Client: The target is a winged helix DNA-binding protein from an Actinomycetes bacterium: MRKEVSSEDQAAQSIHLLSRHAHVLLILVKDPMVTIREISFVLDVTERTVLRILNQLEEQGFLRIERRGRNNSYRVLLDAESSSRFEKGCTVRDVVGLVKSQEHINEEPVEGI

The starting antibody Fv, numbered sequentially along each chain, is: VH: DVQLQESGPGLVKPSQSLSLTCTVTGYYSSRYIFFNWIRQFPGNKLEWMGYILDDGDISYNPSLKSRISITRDTSKNQFFLQLNSVTTEDTATYYCAILQAEMEYWGQGTLVTVSA VL: DIVLTQSPTIMSVSPGEKVTLTCSASSSIEFDDLYWYQQKPGSSPKVWIYSASKLASGVPARFSGSGSGTSYSLTISSMEAEDAASYFCLQATSSPGTFGGGTKLELK

Backbone model:
């Protein structure tokens, strides 16, 4: 039988305003040395899927994967532009800039002013 | 040319351990490589068993996690499956495979029969 | 575990006909990380389609893949004798990775 839904489970059921690929870019900007296992834990997907996402992002020019010793480091190409019909002219910098730090939120809702 | 070959006993008694070796020859990708074990039961059902990543990270199918061990010997280009406490339901063709994005290489498979 | 359902179990198709094989998931496959494999008797499975729609190297252009979320399809625009095989879908997004039960495609 299904357990009661916790607040964490309810958050996992919420609509994402940004794509899961954008979620990966946000993780990489915050921590360029993050491991595939850490990304898989944050996103709740397999390491195999994380690798596919990273390769897709590199293939499309949003990311460069660089080897640093035994680990990879990631350089997000902030000036890269989306070719998506709804995102023409939008850069990775624009997308990442929409998300504020959770520890420091200083913007008020625009519509509420 | 990347090729994989499974080897090990074709017959195992119930309650014993199944041990297989995958020998890899040829080319490796320079990026993350997943070294997988997959089995195919009589009736053709496929089951992913687990992998070891080239950096040593391991992932197992939870249905097997108490019985399975996957290890690797990088100096011999080999990786290994151990499945403990087998039953006749573990009778299957066992494949090793390297799975990654656009490059997948599978061994020919080896039948392992579990019977008294 | 995500259950992948492939129907029918066996499909017989005449040469030149369009073939559509389906794979339904019990929950959404994130990132469309859905694979199709072809397996002929006596051989190991071969990746045929990855990322739901991308053809693996050497796969004839008459094959295509489509779908998202919980519903995926493999299409052959014109059936050829060499396409007779079993086809399996695999999701690798959620651990454990799981295969569908397969569809055996036969030449009528």
């Amino acid at each position: 039988m299904r357990k009661e839904v916790s607040s964490e489970d309810q958050a996992a059921q919420s609509i994402h305003l940004l794509s899961r690929h954008a979620h990966v870019l946000l993780i990489l900007v915050k921590d360029p040395m993050v491991t595939i296992r850490e990304i898989s834990f944050v996103l709740d997907v397999t390491e195999r899927t994380v690798l596919r996402i990273l390769n897709q992002l590199e293939e499309q020019g949003f990311l460069r994967i660089e080897r640093r010793g035994r680990n990879n480091s990631y350089r997000v190409l902030l000036d890269a532009e989306s070719s998506s019909r709804f995102e023409k002219g939008c850069t990775v910098r624009d997308v990442v800039g929409l998300v504020k730090s959770q520890e420091h939120i200083n913007e008020e809702p625009v519509e509420g002013i | 040319d990347v090729q994989l070959q499974e080897s090990g006993p074709g017959l195992v008694k119930p309650s014993q351990s199944l041990s297989l070796t995958c020998t890899v020859t040829g080319y490796y990708s320079s990026r993350y490589i997943f070294f997988n074990w997959i089995r195919q039961f009589p009736g053709n059902k496929l089951e992913w068993m687990g992998y070891i990543l080239d950096d040593g990270d391991i992932s197992y199918n939870p249905s097997l996690k108490s019985r399975i061990s996957i290890t690797r010997d990088t100096s011999k280009n080999q990786f290994f499956l151990q499945l403990n406490s087998v039953t006749t339901e573990d009778t299957a063709t066992y494949y090793c495979a390297i799975l990654q994005a656009e490059m997948e290489y599978w061994g020919q498979g080896t039948l392992v029969t579990v019977s008294a | 575990d995500i259950v992948l359902t492939q129907s029918p179990t066996i499909m017989s198709v005449s040469p030149g006909e369009k073939v559509t094989l389906t794979c339904s998931a019990s929950s959404s496959i994130e990132f469309d990380d859905l694979y199709w494999y072809q397996q002929k008797p006596g051989s190991s499975p071969k990746v045929w389609i990855y990322s739901a729609s991308k053809l693996a190297s050497g796969v004839p252009a008459r094959f295509s893949g489509s779908g998202s979320g919980t519903s995926y399809s493999l299409t052959i625009s014109s059936m050829e004798a060499e396409d007779a095989a079993s086809y399996f879908c695999l999701q690798a997004t959620s651990s454990p990775g799981t295969f569908g039960g397969g569809t055996k495609l036969e030449l009528k």

How does it sit?

Consultant: Every structure and outcome here is computed, not measured, with binding changes reflecting how a structure predictor rates each variant's interface. The Fv sits mainly against the target's helix around Glu47 to Arg52. VH Tyr51 hydrogen-bonds to Glu47, while VH Glu104 and VL Asp33 form salt bridges with Arg48 and Arg52. VH Tyr32 and Phe34 lie against the target's Leu51.

Client: Start with VH D55N. Asp55 has no steady contact with the target.

Consultant: This mutant ranks better and becomes the parent, the best design so far, on which further edits are made. Asn55 rests against the target's Arg70 and hydrogen-bonds to Asn71. An amide can donate hydrogen bonds as well as accept them, which probably suits this spot.

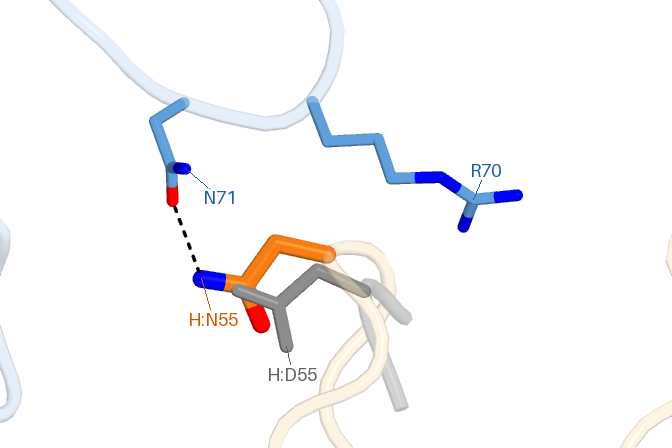
VH D55N beside target Arg70 and Asn71, with the old side chain gray, the new one orange and target residues blue. Each close-up shows one of several predicted models, with close polar atoms joined by dashes; only those that persist from model to model count as bonds in the text.

Client: What about VL S94G? Ser94 only grazes the target's Thr46.

Consultant: It ranks worse, so the parent stays. Glycine grazes Thr46 too, and the contacts offer little explanation; it may loosen the loop.

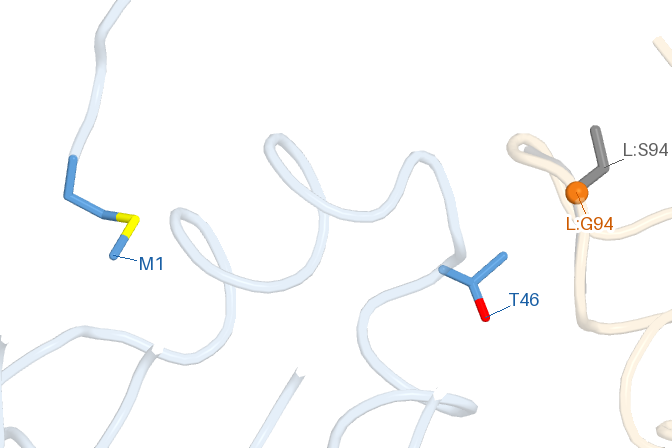
VL S94G with target Met1 and Thr46.

Client: And VH Y32L with L99Y? Tyr32 touches the target's Ile36, Leu51 and Asn72, bonding to the last one's backbone. Leu99 hardly reaches Arg48.

Consultant: The pair outperforms the parent in silico and is carried forward. Leu32 meets Ile36, Arg67 and Asn72, and Tyr99 lies against Arg48. Aromatic rings pair well with arginine's flat, charged end, a plausible gain, though neither edit is tested alone.

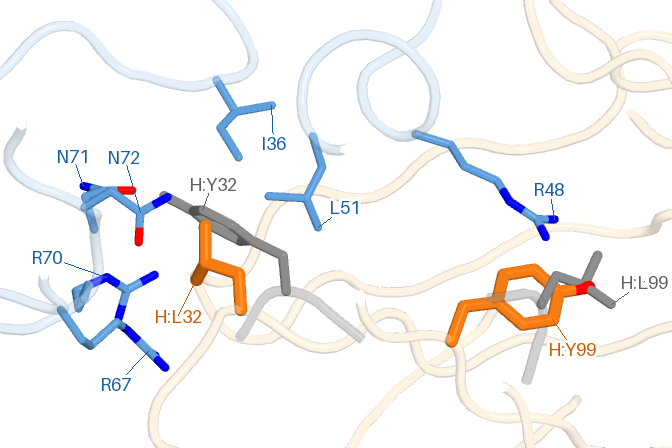
VH Y32L and L99Y with target Ile36, Arg48, Leu51, Arg67 and Asn72.

Client: Next is VH Y51W with A101T. Tyr51 hydrogen-bonds to the target's Glu47, and Ala101 brushes Leu51 and Asn55.

Consultant: The modelled interface deteriorates sharply. Thr101 gains a hydrogen bond to the target's Asn55, but Trp51 merely leans on Glu47 and Arg48. Losing the tyrosine hydroxyl may be costly, or the added bulk may shift the fit.

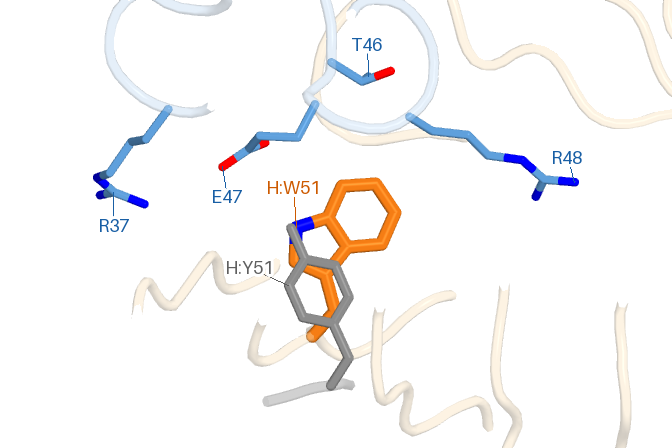
VH Y51W with target Arg37, Thr46, Glu47 and Arg48.

Client: Consider VH S30R, L32F and E104Y with VL D33N. Ser30 skims the target's Arg67, and Leu32 touches Ile36, Arg67 and Asn72. Glu104 pairs with Arg48, and Asp33 with Arg52 and Thr49.

Consultant: That ranks far lower, and the predicted placement is too uncertain to read contacts from. Removing the acidic partners of both arginines is a likely cause, but no single edit can be blamed.

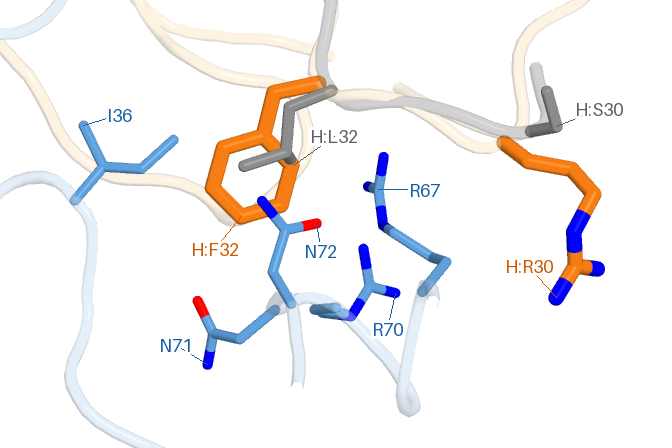
VH L32F and S30R with target Ile36, Arg67, Arg70, Asn71 and Asn72.

Client: How about VH R31N with VL K54R? Arg31 has a salt bridge to the target's Glu58 and a backbone bond to Arg67. Lys54 just reaches Gln56.

Consultant: The ranking is about level, so the parent stands. Asn31 only brushes Arg67, while Arg54 pairs with the target's Glu59. One salt bridge may offset the other, or neither may matter much.

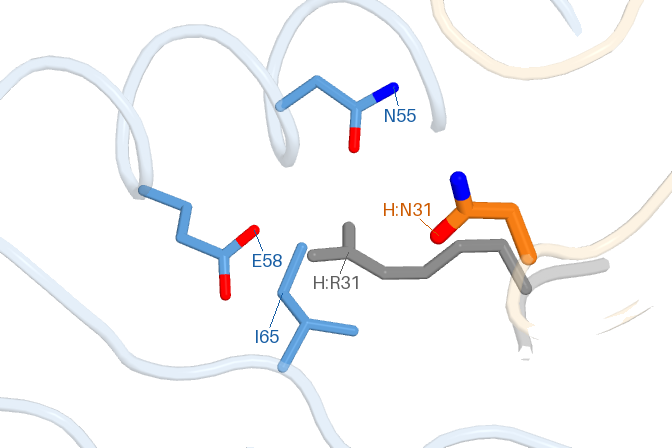
VH R31N with target Asn55, Glu58 and Ile65.

Client: Then VH D57Q with VL L90A? Asp57 pairs with the target's Arg37 but sits near the like-charged Glu47. Leu90 scarcely meets Arg48.

Consultant: Together they are predicted to be harmful. Gln57 still touches Arg37 without the salt bridge, and Ala90 has no lasting contact. The lost attraction may outweigh the relieved repulsion, or the smaller alanine may support its loop less well.

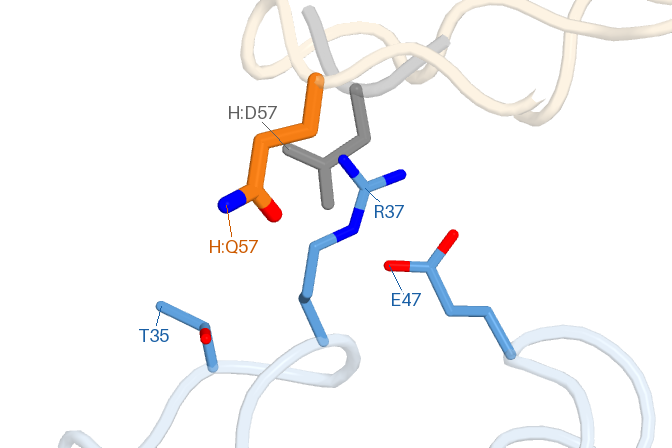
VH D57Q with target Thr35, Arg37 and Glu47.

Client: Take VH R31P, F34L and A101G with VL D32N. Arg31 holds the target's Glu58 and Arg67, Phe34 covers Glu47, Arg48 and Leu51, and Ala101 brushes Leu51 and Asn55. VL Asp32 has no steady partner.

Consultant: The modelled interface improves, making this the parent. Pro31 meets the target's Ile65 and bonds through its backbone to Asn72. Leu34 keeps Arg48 and Leu51, while Gly101 and VL Asn32 contribute little directly. VH Leu32 shifts onto the target's Leu51, Leu54 and Asn55. Smaller side chains perhaps let the loop settle into that largely hydrophobic patch, but the credit belongs to the group.

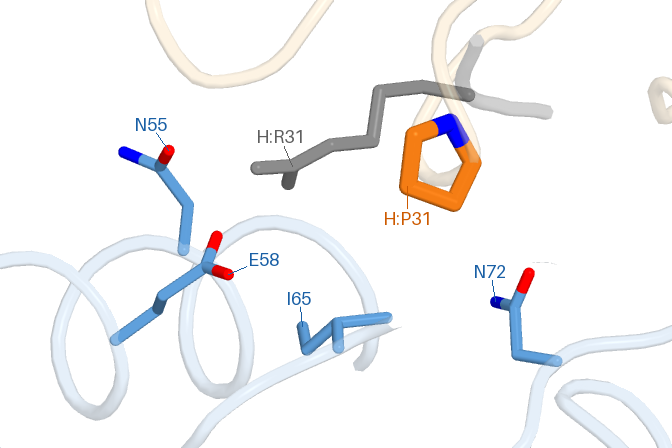
VH R31P with target Asn55, Glu58, Ile65 and Asn72.

Client: What does VL D33E do? Asp33 has its salt bridge to the target's Arg52.

Consultant: It is predicted to be harmless, with no gain to keep. Glu33 preserves the bridge and lies along Arg52, so either acid length seems to fit.

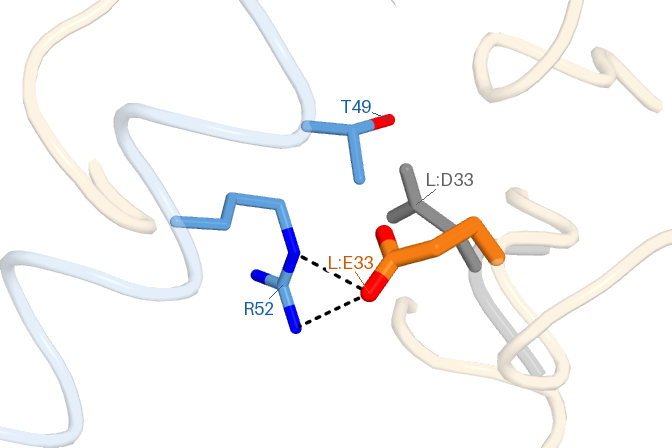
VL D33E with target Thr49 and Arg52.

Client: And VL D33E with S94T, where Asp33 pairs with Arg52 and Ser94 grazes Thr46?

Consultant: Again the ranking hardly moves. The bridge survives, and Thr94 stays marginal. Since threonine is tolerated and glycine is not, a small side chain may help hold the loop's shape.

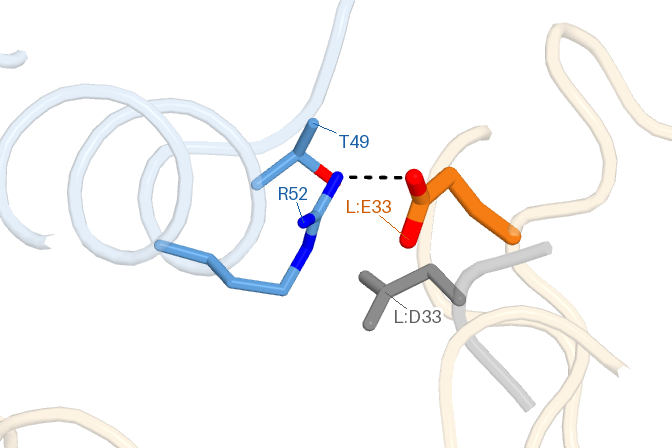
VL D33E, from the mutant with S94T, beside target Thr49 and Arg52.

Client: VL Ser95 also touches the target's Thr46 only lightly. What of S95N?

Consultant: It ties with the parent, more or less. Asn95 is equally peripheral, which probably explains the indifference.

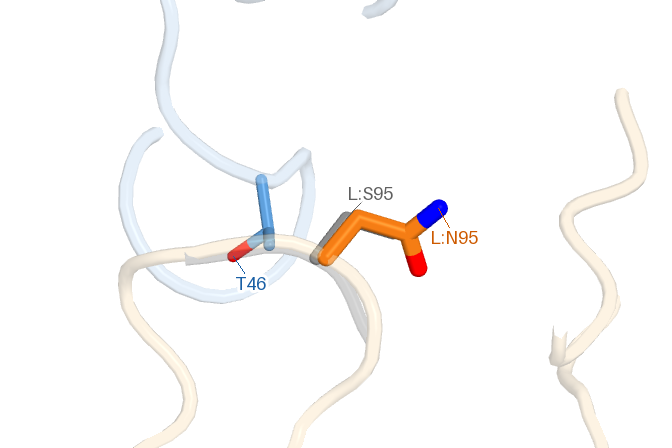
VL S95N with target Thr46.

Client: Now VH P31V and D54P with VL Y35F and S95N. Pro31 contacts the target's Ile65 and Asn72, and Asp54 pairs with Arg67. Tyr35 skims Arg48 and Arg52, and Ser95 skims Thr46.

Consultant: This ranks about the same and is not kept. Pro54 gives up the salt bridge, but Val31 touches Ile65, Arg67 and Asn72, and Phe35 sits closer to Arg48 and Arg52. Asn95 remains marginal. Better packing may balance the lost charge pair.

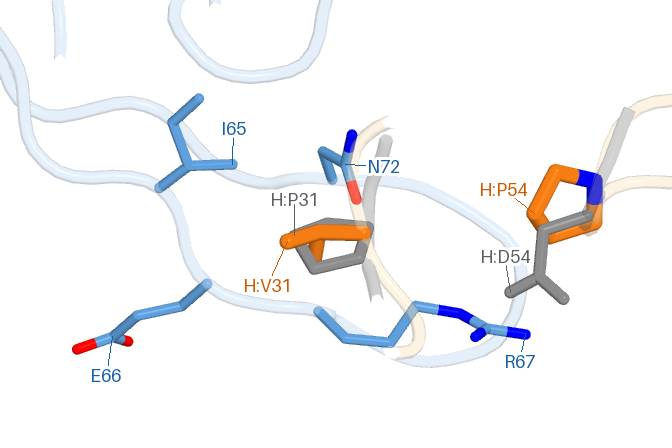
VH P31V and D54P with target Ile65, Glu66, Arg67 and Asn72.

Client: How does VH I33L with VL D33Q fare? Ile33 brushes the target's Leu51, and Asp33 pairs with Arg52.

Consultant: It underperforms the parent in silico. Leu33 loses contact, and Gln33 hydrogen-bonds to Thr49 with no bridge to Arg52. Similarly sized glutamate is tolerated here, which points to the missing charge, although the VH edit may contribute.

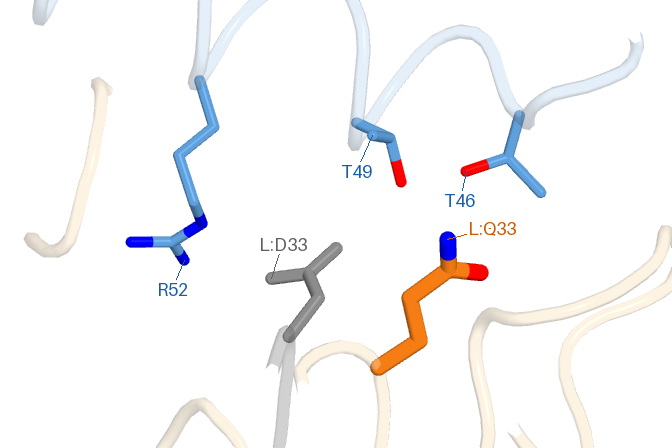
VL D33Q with target Thr46, Thr49 and Arg52.

Client: And VL T93I? Thr93 rests on the target's Val45 and shares a backbone-to-backbone hydrogen bond with Thr46.

Consultant: The modelled interface is neither better nor worse to speak of. Ile93 adds contact with Thr49 and keeps the backbone bond, which probably matters more than the extra bulk.

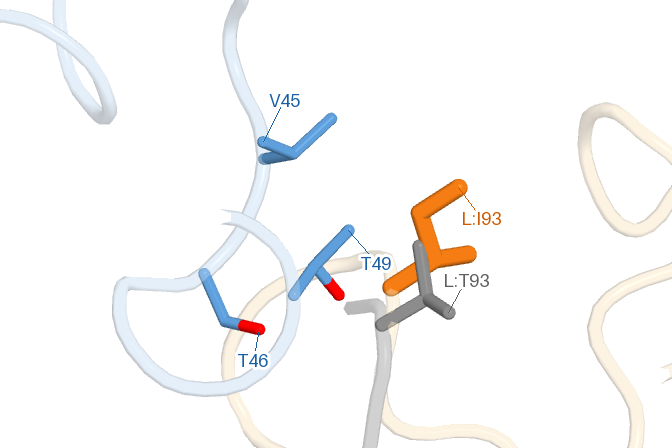
VL T93I with target Val45, Thr46 and Thr49.

Client: Try VH I33P, L34Y, D57R and Y99V. Ile33 brushes the target's Leu51, Leu34 touches Arg48 and Leu51, and Asp57 touches Arg37. Tyr99 lies against Arg48 and hydrogen-bonds to it.

Consultant: The mutant ranks far worse, with no reliable binding arrangement predicted. Arg57 would face a like charge, valine removes the ring beside Arg48, and Pro33 and Tyr34 could distort the loop. Any of these might be responsible.

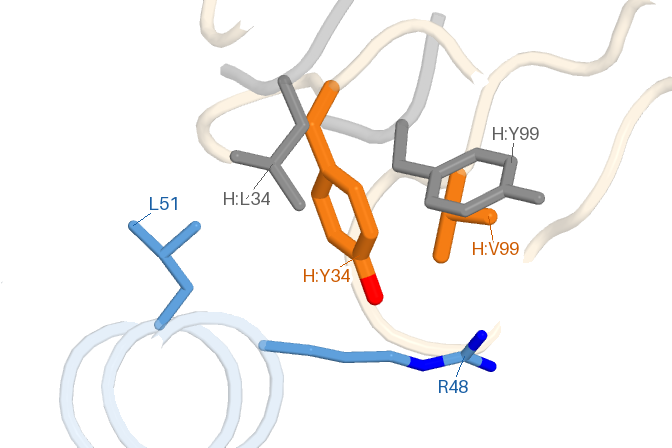
VH L34Y and Y99V with target Arg48 and Leu51.

Client: What about VH L32Y, N55W and S59E with VL T93N? Leu32 nestles among the target's Leu51, Leu54, Asn55 and Ile65. VH Asn55 bonds to Arg70 and Asn71, Ser59 to Arg37 and Glu47, and Thr93 meets Val45 and Thr46.

Consultant: These are predicted to be very harmful. Tyr32 keeps only Leu51 from that patch and reaches Arg68. Trp55 touches Ile36, Gly69 and Arg70 without the hydrogen bonds. Glu59 puts a negative charge beside the target's Glu47, and VH Tyr51 loses its bond there. Asn93 keeps the Thr46 bond but leaves Val45. Crowding and repulsion probably combine.

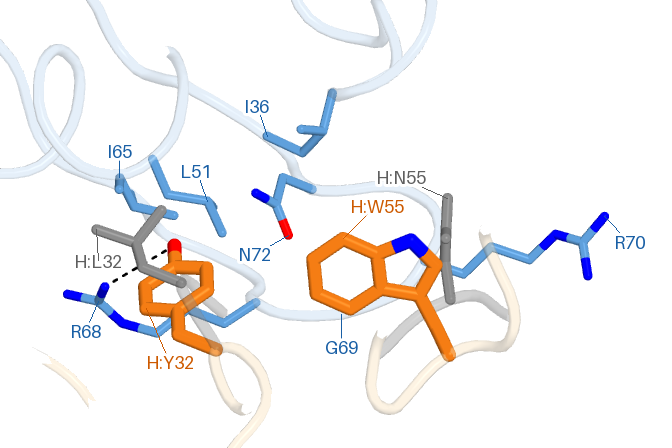
VH L32Y and N55W with target Ile36, Leu51, Ile65, Arg68, Gly69 and Arg70.

Client: And VL G97F? Gly97 makes no consistent target contact.

Consultant: It ranks higher and is kept. Phe97 lies against the target's Thr46 and Arg48, probably filling space that glycine leaves empty. VH Tyr99 also reaches Leu51, and VH Asp57 pairs with Arg70.

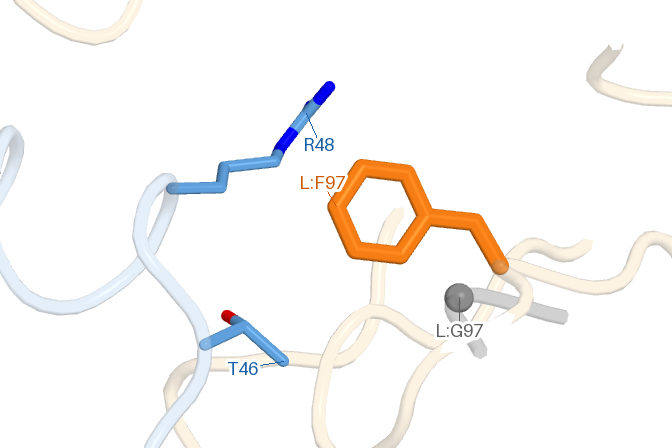
VL G97F with target Thr46 and Arg48.

Client: Which design comes out best overall?

Consultant: That last mutant ranks far better than the start, with a confidently predicted interface. It carries VH R31P, Y32L, F34L, D55N, L99Y and A101G, plus VL D32N and G97F.

Its sequence is: VH: DVQLQESGPGLVKPSQSLSLTCTVTGYYSSPLILFNWIRQFPGNKLEWMGYILDNGDISYNPSLKSRISITRDTSKNQFFLQLNSVTTEDTATYYCAIYQGEMEYWGQGTLVTVSA VL: DIVLTQSPTIMSVSPGEKVTLTCSASSSIEFNDLYWYQQKPGSSPKVWIYSASKLASGVPARFSGSGSGTSYSLTISSMEAEDAASYFCLQATSSPFTFGGGTKLELK

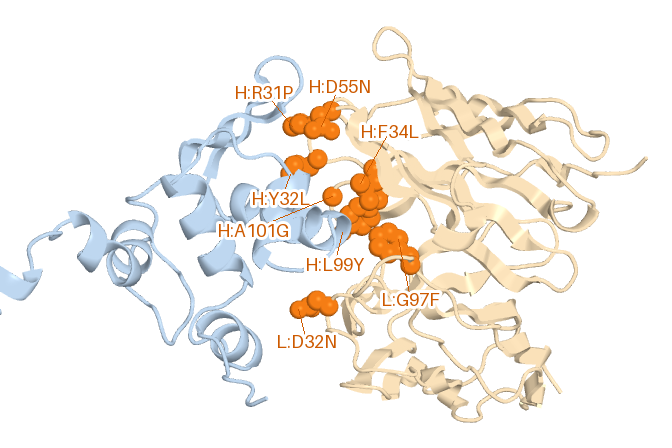
The final complex, with the target pale blue, the binder pale orange and side chains that differ from the start as orange spheres.

Client: So what does this target want from a binder?

Consultant: The predictions favor surrounding the target's Arg48 with aromatic rings, at VH 99 and VL 97, and an acid at VH 104. Arg52 suits either acid at VL 33. Compact hydrophobic side chains at VH 32 and 34 cover the patch around Leu51. Hydrogen bonds complete the fit, from VH Tyr51 to Glu47, from an amide at VH 55 to Asn71, and from the VL 92 backbone to Thr46.

The predictions disfavor glycine at VL 94. With less certainty, because these edits come in groups, they also argue against removing the acids at VL 33, VH 57 or VH 104, putting tryptophan at VH 51 or 55, and adding a negative charge beside the target's Glu47.